# Substitutions in an antibody Fv against a bacterial cupin

The target was a bacterial cupin type-2 domain-containing protein.

Target sequence: MQFSCQEVNHCMIHFNDSERPFKEGDCGPKYLGSDSHSEWGVLVLKPGQGSRLYGRHFHKVVAETFYILEGSVHFWIEGKEFEGRVGDIVTVEPHEKHWLENRGDGDFRAVFIKVPFDPTDRHPF

Starting Fv, numbered sequentially along each chain: VH: EVQLVESGGGLVQPGGSLRLSCAASGFTIGRLFMHWVRQAPGKGLEWVARIMPAGNIKRYADSVKGRFTISADTSKNTAYLQMNSLRAEDTAVYYCARDFFNPVTGEFGIAYWGQGTLVTVSS VL: DIQMTQSPSSLSASVGDRVTITCRASQDLGGDFKDFFAWYQQKPGKAPKLLIYWATKLQSGVPSRFSGSGSGTDFTLTISSLQPEDFATYYCQQRTYDKETFGQGTKVEIK

Co-folded model of the target and the binder:
């Protein structure tokens, strides 16, 4: 018996994130799931990597939450700067300009969660 | 198999109104953008409007803002374009289109297109 | 507003030729925003067909002779060996939160 859930939108999903590619290369964002209300994945930054030069942006409607699982990262959010560490929760609200940079000597890893779902809602500054 | 079928085009006088419909099959509207794109005779493509039905998030080209309204009825799996205060320059074939979404990579692109419906605005 | 300028506006080429079409955006959104660029093919009387999304990604069912490249403001569609079925008009597109903008089109004629 063949099982298909494509048309009903209520199928269980199970995989390991190692089975999925990064958006580009072997680091940066890896999108792992979405529904009509949200999208999520993992962000991996190697030492020295970040969005300070080429990924500075804000969202007009999307709030983005990071949950830090490994390493540390420098946050810049609307002129406030701080270091995020394992266990920290950081939510960037709509219209808050932001960038991140891994200034540590090990990999940084976090879950990111974006609400609502709008993959076009990125505005450079 | 994904299909988009436009209807509601026709001949209308300047200042008139028309409502276009885009019936979708092979997928459920609501997850990602539905679009209207038009093409005047002998001209290029011009994006008109898009909607993400789940959030009721709508965007319009400047040339139609205030005159056209995009909407969706998820229970009928149909998107609409209400066109008011029509002008001669609105004469075009109107295409309905939809983004695909790749849940593995987060990739998206406007891969699904209807065959279009002709709107002629002429006295 | 963002303008998309394609070059050339038209060209004629022989079967087997390498064809290059360029598209210039009026605004550089940075490297992270190339996922907002796409290329389309349209044959007379037909709906557009997506060829390339995210500047470089080949859409399912599109022959591998098509490729996209570029970053910043300059993007290129290449057909490595032109085939008779490639007679069409090609459009680039930039997508943003507020708007979707198409280039003016490039008509490819086969001699």
């Amino acid at each position: 018996m063949q099982f298909s859930c494509q048309e009903v939108n209520h199928c269980m999903i199970h995989f390991n994130d190692s089975e999925r590619p990064f958006k580009e290369g072997d680091c940066g964002p890896k999108y792992l799931g979405s529904d009509s209300h949200s999208e999520w994945g993992v962000l991996v930054l190697k030492p020295g990597q970040g969005s300070r030069l080429y990924g500075r942006h804000f969202h007009k409607v999307v709030a983005e939450t990071f949950y830090i699982l490994e390493g540390s990262v420098h946050f810049w959010i609307e002129g406030k700067e701080f270091e995020g560490r394992v266990g920290d929760i950081v939510t960037v609200e709509p219209h808050e300009k932001h960038w991140l940079e891994n200034r540590g000597d090990g990999d940084f890893r976090a879950v990111f969660i974006k609400v609502p779902f709008d993959p076009t809602d990125r505005h450079p500054f | 198999e994904v299909q988009l079928v436009e209807s509601g085009g026709g001949l209308v006088q300047p200042g008139g109104s028309l409502r276009l419909s885009c019936a979708a099959s092979g997928f459920t509207i609501g997850r990602l953008f539905m679009h209207w794109v038009r093409q005047a005779p002998g001209k290029g493509l011009e994006w008109v409007a898009r909607i993400m039905p789940a959030g009721n998030i709508k965007r319009y080209a400047d040339s139609v803002k205030g005159r056209f309204t995009i909407s969706a009825d998820t229970s009928k799996n149909t998107a609409y374009l209400q066109m008011n205060s029509l002008r001669a320059e609105d004469t075009a074939v109107y295409y309905c289109a939809r983004d695909f979404f790749n849940p593995v990579t987060g990739e998206f692109g406007i891969a699904y297109w209807g065959q279009g419906t002709l709107v002629t605005v002429s006295s | 507003d963002i303008q998309m300028t394609q070059s050339p506006s038209s060209l004629s080429a022989s079967v087997g030729d390498r064809v290059t079409i360029t598209c210039r955006a009026s605004q550089d959104l940075g490297g992270d925003f190339k996922d907002f660029f796409a290329w389309y093919q349209q044959k007379p009387g037909k709906a557009p067909k997506l060829l390339i999304y995210w500047a470089t990604k080949l859409q399912s069912g599109v022959p591998s002779r098509f490729s996209g490249s570029g970053s910043g403001t300059d993007f290129t569609l290449t057909i490595s060996s032109l085939q008779p079925e490639d007679f069409a008009t090609y459009y680039c597109q930039q997508r943003t939160y507020d708007k979707e903008t198409f280039g003016q089109g490039t008509k490819v004629e086969i001699k």

Every structure and outcome here is a computed view of the interface, not a laboratory measurement.

## Trial 1: VH unchanged, VL K34→Y

VL K34→Y, in CDR-L1, was predicted to diminish binding. The lysine had formed a salt bridge with target E24, which a neutral tyrosine cannot replace. The variant could not be placed reliably, so the lost charge pair is only the likely cause. The starting Fv remained the parent sequence.

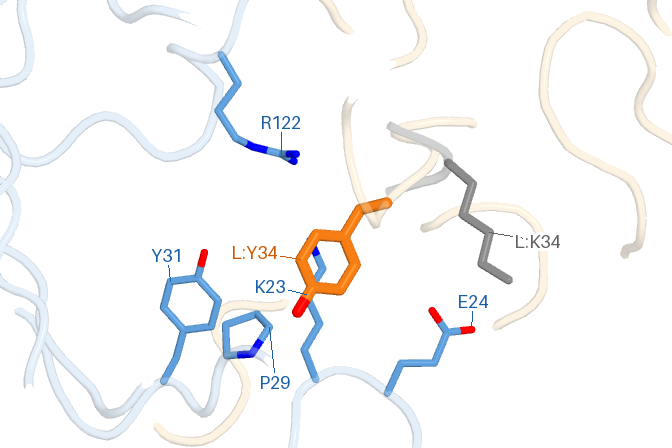
VL K34→Y overlaid on the parent pose near target K23, E24 and R122, with the old side chain gray, the new one orange and target residues blue. Throughout, dashed lines are the polar contacts of just the one model drawn; the discussion ignores those that don't recur across predictions.

## Trial 2: VH R50→Y and VL L29→K

With VH R50→Y and VL L29→K, predicted affinity decreased. The CDR-H2 arginine had hydrogen-bonded to target T120, while the CDR-L1 leucine only grazed target P124. Losing the hydrogen bond seems the more obvious cost, but the new pose was uncertain and the substitutions were not separated. Neither was kept.

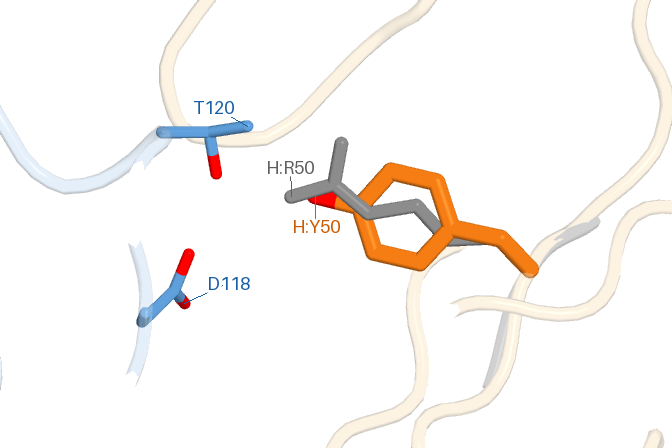
VH R50→Y overlaid on the parent pose beside target D118 and T120.

## Trial 3: VH L32→S and VL D32→N

VH L32→S with VL D32→N came out behind in the prediction and was dropped. The CDR-H1 leucine had rested against target F117 and P119, a nonpolar patch that a small, polar serine would cover poorly. The CDR-L1 aspartate had touched target G55 and hydrogen-bonded through its backbone to target R122. Asparagine could in principle keep both interactions, though without the charge, but no dependable pose emerged to show whether it did.

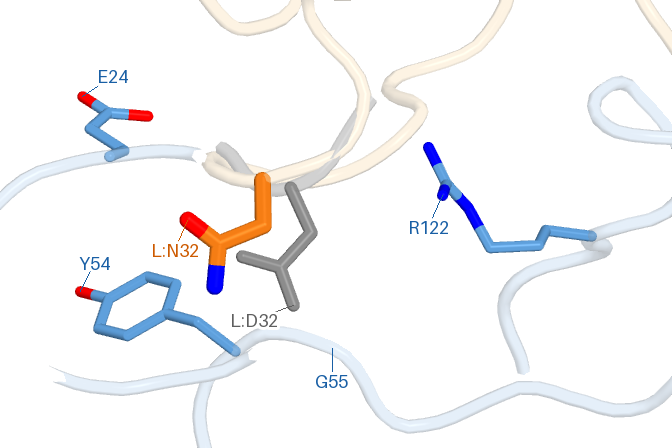
VL D32→N among target E24, Y54, G55 and R122.

## Trial 4: VH T28→I and VL L29→I

VH T28→I and VL L29→I left predicted affinity essentially unchanged. Neither threonine nor isoleucine at VH 28, in CDR-H1, engaged the target consistently, and VL 29 gave up its faint contact with target P124. Elsewhere, VL Y97 lost its packing against target K60, V61 and D118, and the contacts do not explain why that carried no evident cost. The parent sequence stayed.

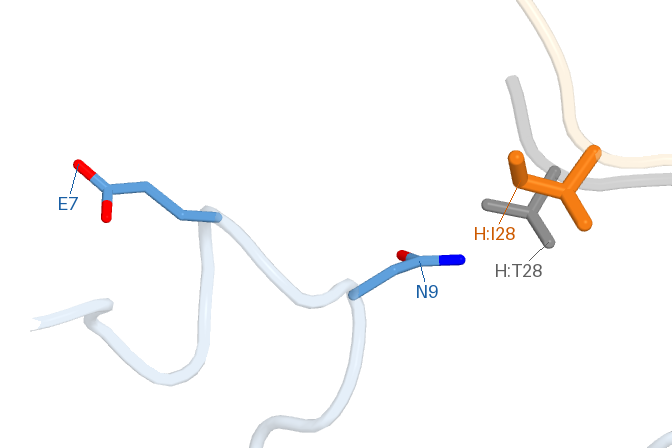
VH T28→I with target E7 and N9.

## Trial 5: VL Y97→L and VL D98→F

The CDR-L3 pair VL Y97→L and VL D98→F was predicted to boost binding and entered the parent sequence. The tyrosine had spread across target K60, V61, D118, T120, D121 and H123, and the aspartate had paired with target K60.

Afterwards, the leucine lay against target H123 and hydrogen-bonded to it through the backbone, while the phenylalanine covered target K60, D121 and H123. In effect, the aromatic ring moved one position along the loop. The new packing and hydrogen bond apparently outweighed the lost salt bridge, though the credit belongs to the pair.

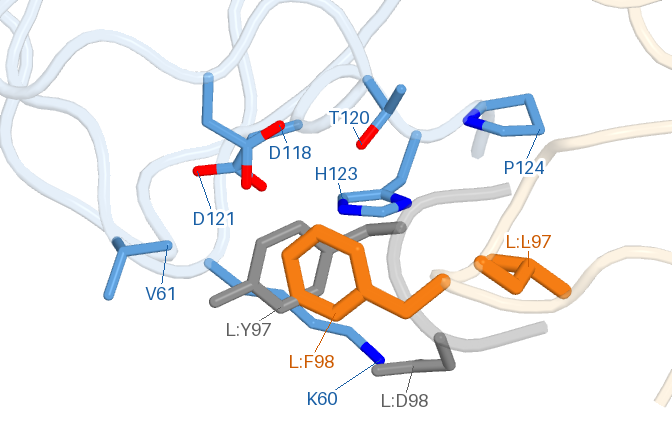
VL Y97→L and VL D98→F near target K60, D121 and H123, with the old binder overlaid on the new pose.

## Trial 6: VH M52→R and VL F33→Y

Predicted affinity decreased sharply with VH M52→R and VL F33→Y, and both were discarded. The CDR-H2 methionine had lain against target F117 and D118, and the CDR-L1 phenylalanine among target H57, R122, H123 and P124. A charge beside target F117 or a hydroxyl in the ring's close surroundings could each be costly, but there was no trustworthy pose to distinguish them.

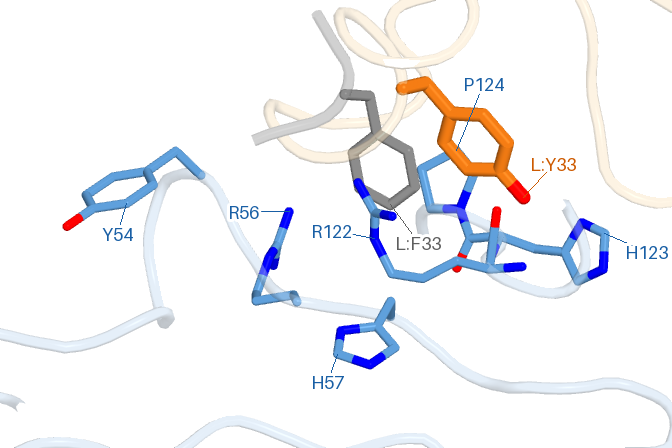
VL F33→Y overlaid on the parent pose among target H57, R122, H123 and P124.

## Trial 7: VH T105→D

VH T105→D, in CDR-H3, came out far behind in the prediction and was not kept. The threonine had only brushed target P21 and Y31, and the variant had no well-defined binding mode. Such light contacts do not explain so large a loss. Perhaps a carboxylate was poorly solvated there or disturbed the loop.

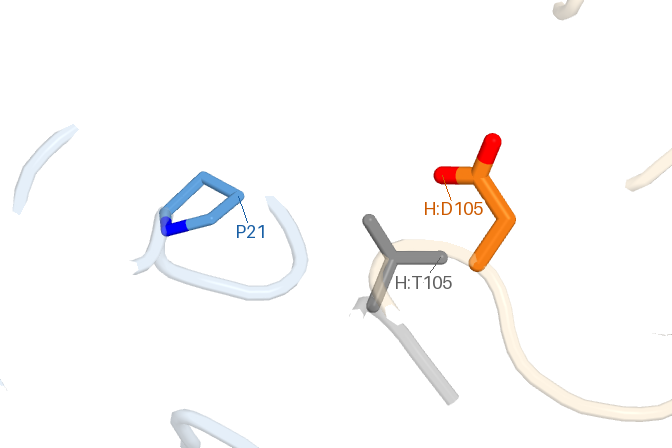
VH T105→D overlaid on the parent pose next to target P21.

## Trial 8: VL D32→Y

VL D32→Y was predicted to diminish binding greatly, so the aspartate stayed. In the parent sequence, it sat against target Y54 and G55, and its backbone hydrogen-bonded to the main chain of target Y54 and to target R122. Such bonds need a close approach, which a bulky ring might prevent. The charge may also matter, since the asparagine in trial 3 removed it too. Neither idea could be checked against the variant's uncertain pose.

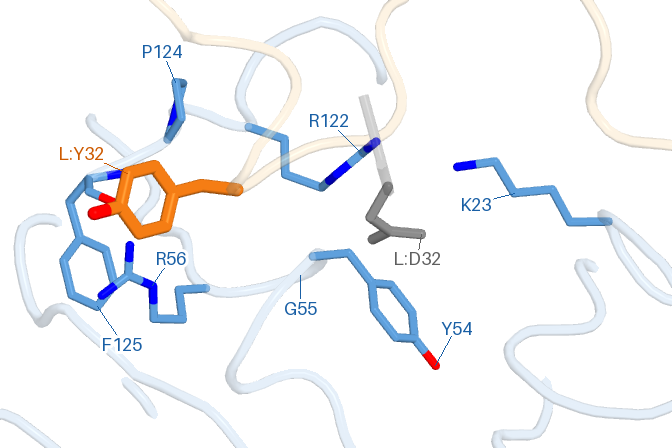
VL D32→Y overlaid on the parent pose near target Y54, G55 and R122.

## Trial 9: VH R50→I, VH M52→Y and VL G30→Q

Combining VH R50→I, VH M52→Y and VL G30→Q decreased predicted affinity steeply. Isoleucine could not reproduce the arginine's hydrogen bond to target T120. Tyrosine put a rigid ring where flexible methionine had met target F117 and D118, and glutamine added bulk to a CDR-L1 glycine that skimmed target Y54. The complex was not modelled with confidence, and any of these could have contributed. None was carried forward.

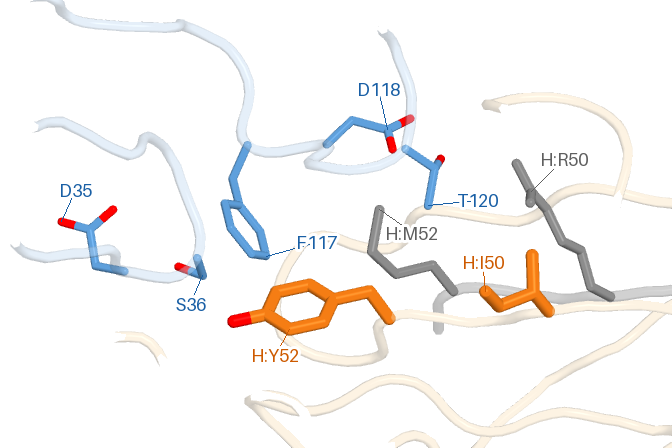
VH M52→Y and VH R50→I with target S36, F117, D118 and T120.

## Trial 10: VH M52→W, VH G106→R and VL F36→M

VH M52→W, VH G106→R and VL F36→M together came out ahead in the prediction and joined the parent sequence. The CDR-H3 glycine had scarcely reached target Y31, whereas arginine lay along target K23 and Y31 and formed a salt bridge with target E39. The tryptophan retained contact with target F117 and exchanged target D118 for S36. In CDR-L1, methionine met target T120 and R122, as phenylalanine had.

Other contacts shifted too. VH F101 moved from target F117 to P119, VH V104 moved from target R20 to P21, and VH R31 lost its hydrogen bond to the backbone of target S34. The new salt bridge is an attractive explanation for the gain, but no variant isolated it.

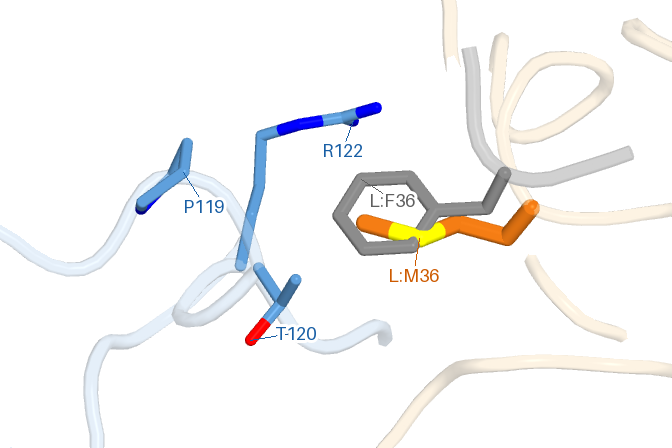
VL F36→M beside target P119, T120 and R122.

## Trial 11: VH G55→R, VL D35→F and VL L97→V

VH G55→R, VL D35→F and VL L97→V were predicted to diminish binding severely, and the parent sequence stood. Phenylalanine removed the CDR-L1 carboxylate that had paired with target R122. Arginine may have crowded CDR-H2 where glycine lightly touched target S36, and the shorter valine may have covered target H123 less well than leucine. The pose was unreliable, and the separate effects remained unknown.

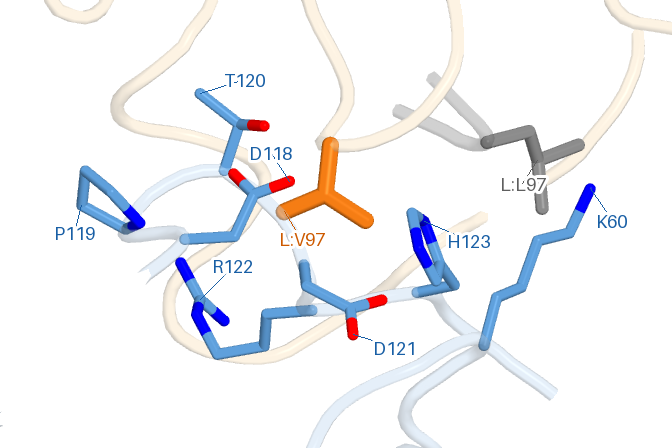
VL L97→V overlaid on the parent pose near target K60, D121 and H123.

## Trial 12: VL F33→W and VL T96→Q

VL F33→W with VL T96→Q came out far behind in the prediction and was set aside. The phenylalanine had fitted among target H57, R122, H123 and P124, with the CDR-L3 threonine also against target P124. Both replacements were larger, so crowding around that proline is plausible, although no convincing pose supported it.

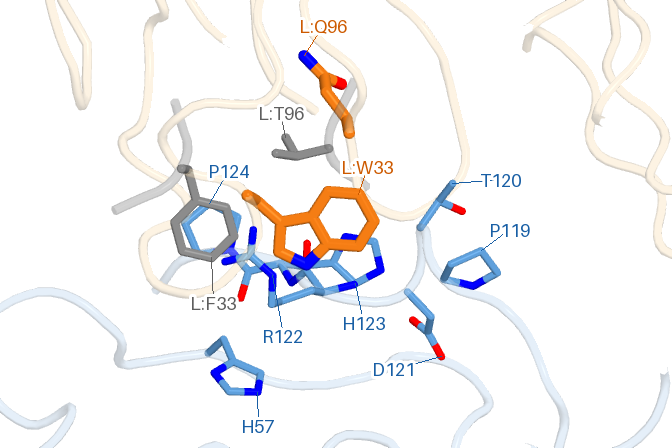
VL F33→W and VL T96→Q overlaid on the parent pose near target H57, R122, H123 and P124.

## Trial 13: VH V104→S

Predicted affinity decreased with VH V104→S, which was not retained. Valine had made nonpolar contact with target P21, whereas serine only grazed target R20. A new salt bridge between VL D32 and target R122 did not make up the difference, suggesting that this CDR-H3 position needed enough bulk to reach the target.

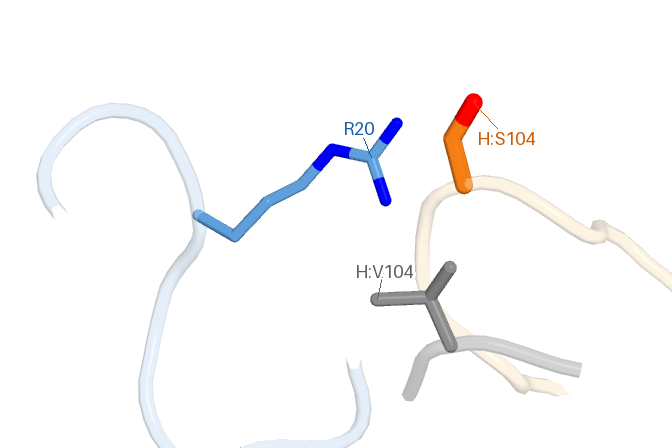
VH V104→S near target R20, with the old binder overlaid on the new pose.

## Trial 14: VH V104→Y

VH V104→Y was predicted to boost binding and was carried forward. Where valine had reached only target P21, tyrosine lay against target R20 and P21 and hydrogen-bonded to the arginine. VH F108 also gained contact with target T120, and VL D35 a salt bridge with target K23. The order of serine, valine and tyrosine suggests that more packing surface helped here, with a polar group useful on a side chain long enough to place it.

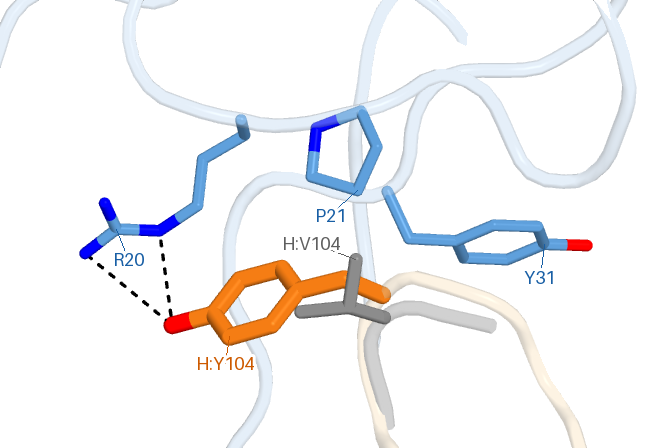
VH V104→Y with target R20, P21 and Y31.

## Trial 15: VL G31→P and VL L97→F

With VL G31→P and VL L97→F, predicted affinity increased, and both were kept. Phenylalanine preserved the leucine's packing and backbone hydrogen bond with target H123 while extending to target F58 and P124. Proline lost the glycine's marginal contact with target Y54, but may have stiffened CDR-L1. Either effect could have contributed.

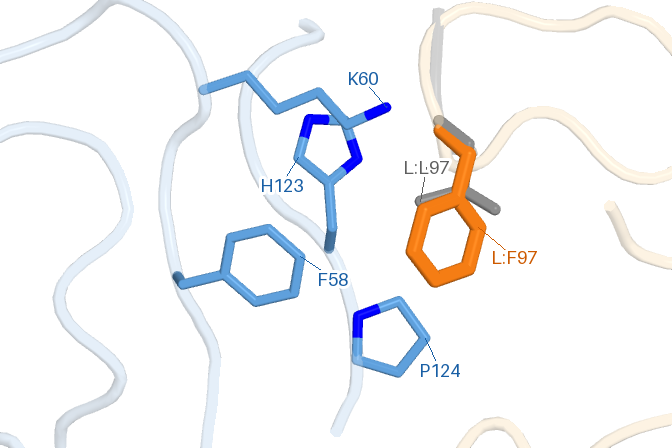
VL L97→F among target F58, K60, H123 and P124.

## The resulting Fv

The best design came from trial 15 and was far ahead of the start in the prediction. It carried VH M52→W, V104→Y and G106→R, with VL G31→P, F36→M, Y97→F and D98→F.

Final sequence: VH: EVQLVESGGGLVQPGGSLRLSCAASGFTIGRLFMHWVRQAPGKGLEWVARIWPAGNIKRYADSVKGRFTISADTSKNTAYLQMNSLRAEDTAVYYCARDFFNPYTREFGIAYWGQGTLVTVSS VL: DIQMTQSPSSLSASVGDRVTITCRASQDLGPDFKDMFAWYQQKPGKAPKLLIYWATKLQSGVPSRFSGSGSGTDFTLTISSLQPEDFATYYCQQRTFFKETFGQGTKVEIK

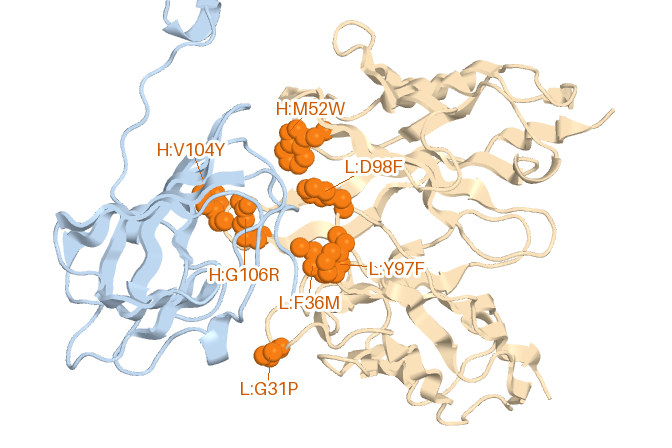
The whole final complex, with the target pale blue, the binder pale orange and side chains that differ from the start as orange spheres.

## What this target wants from a binder

The predictions favored aromatic packing along the target loop from F117 to P124. VH F33, W52 and F101 gathered around target P119, while VL F33, F97 and F98 surrounded target H123. At a separate patch, tyrosine at VH 104 suited target R20 and P21, the only gain traced to a single substitution.

Around these rings, the favored design matched charges: VH R106 with target E39, VH R59 with target D118, and VL D35 with target K23 and R122. It also kept hydrogen bonds from VH R50 to target T120 and from VL D32 to target G55 and R122.

The predictions argued directly against tyrosine at VL 32 or 34, aspartate at VH 105 and serine at VH 104. Enlarging VL F33 or replacing VH R50 or VL D35 also looked unfavorable, though only in combined trials. Overall, they favored rings that extended existing packing, with the close-fitting contact residues VL D32 and F33 and their charged neighbors left intact.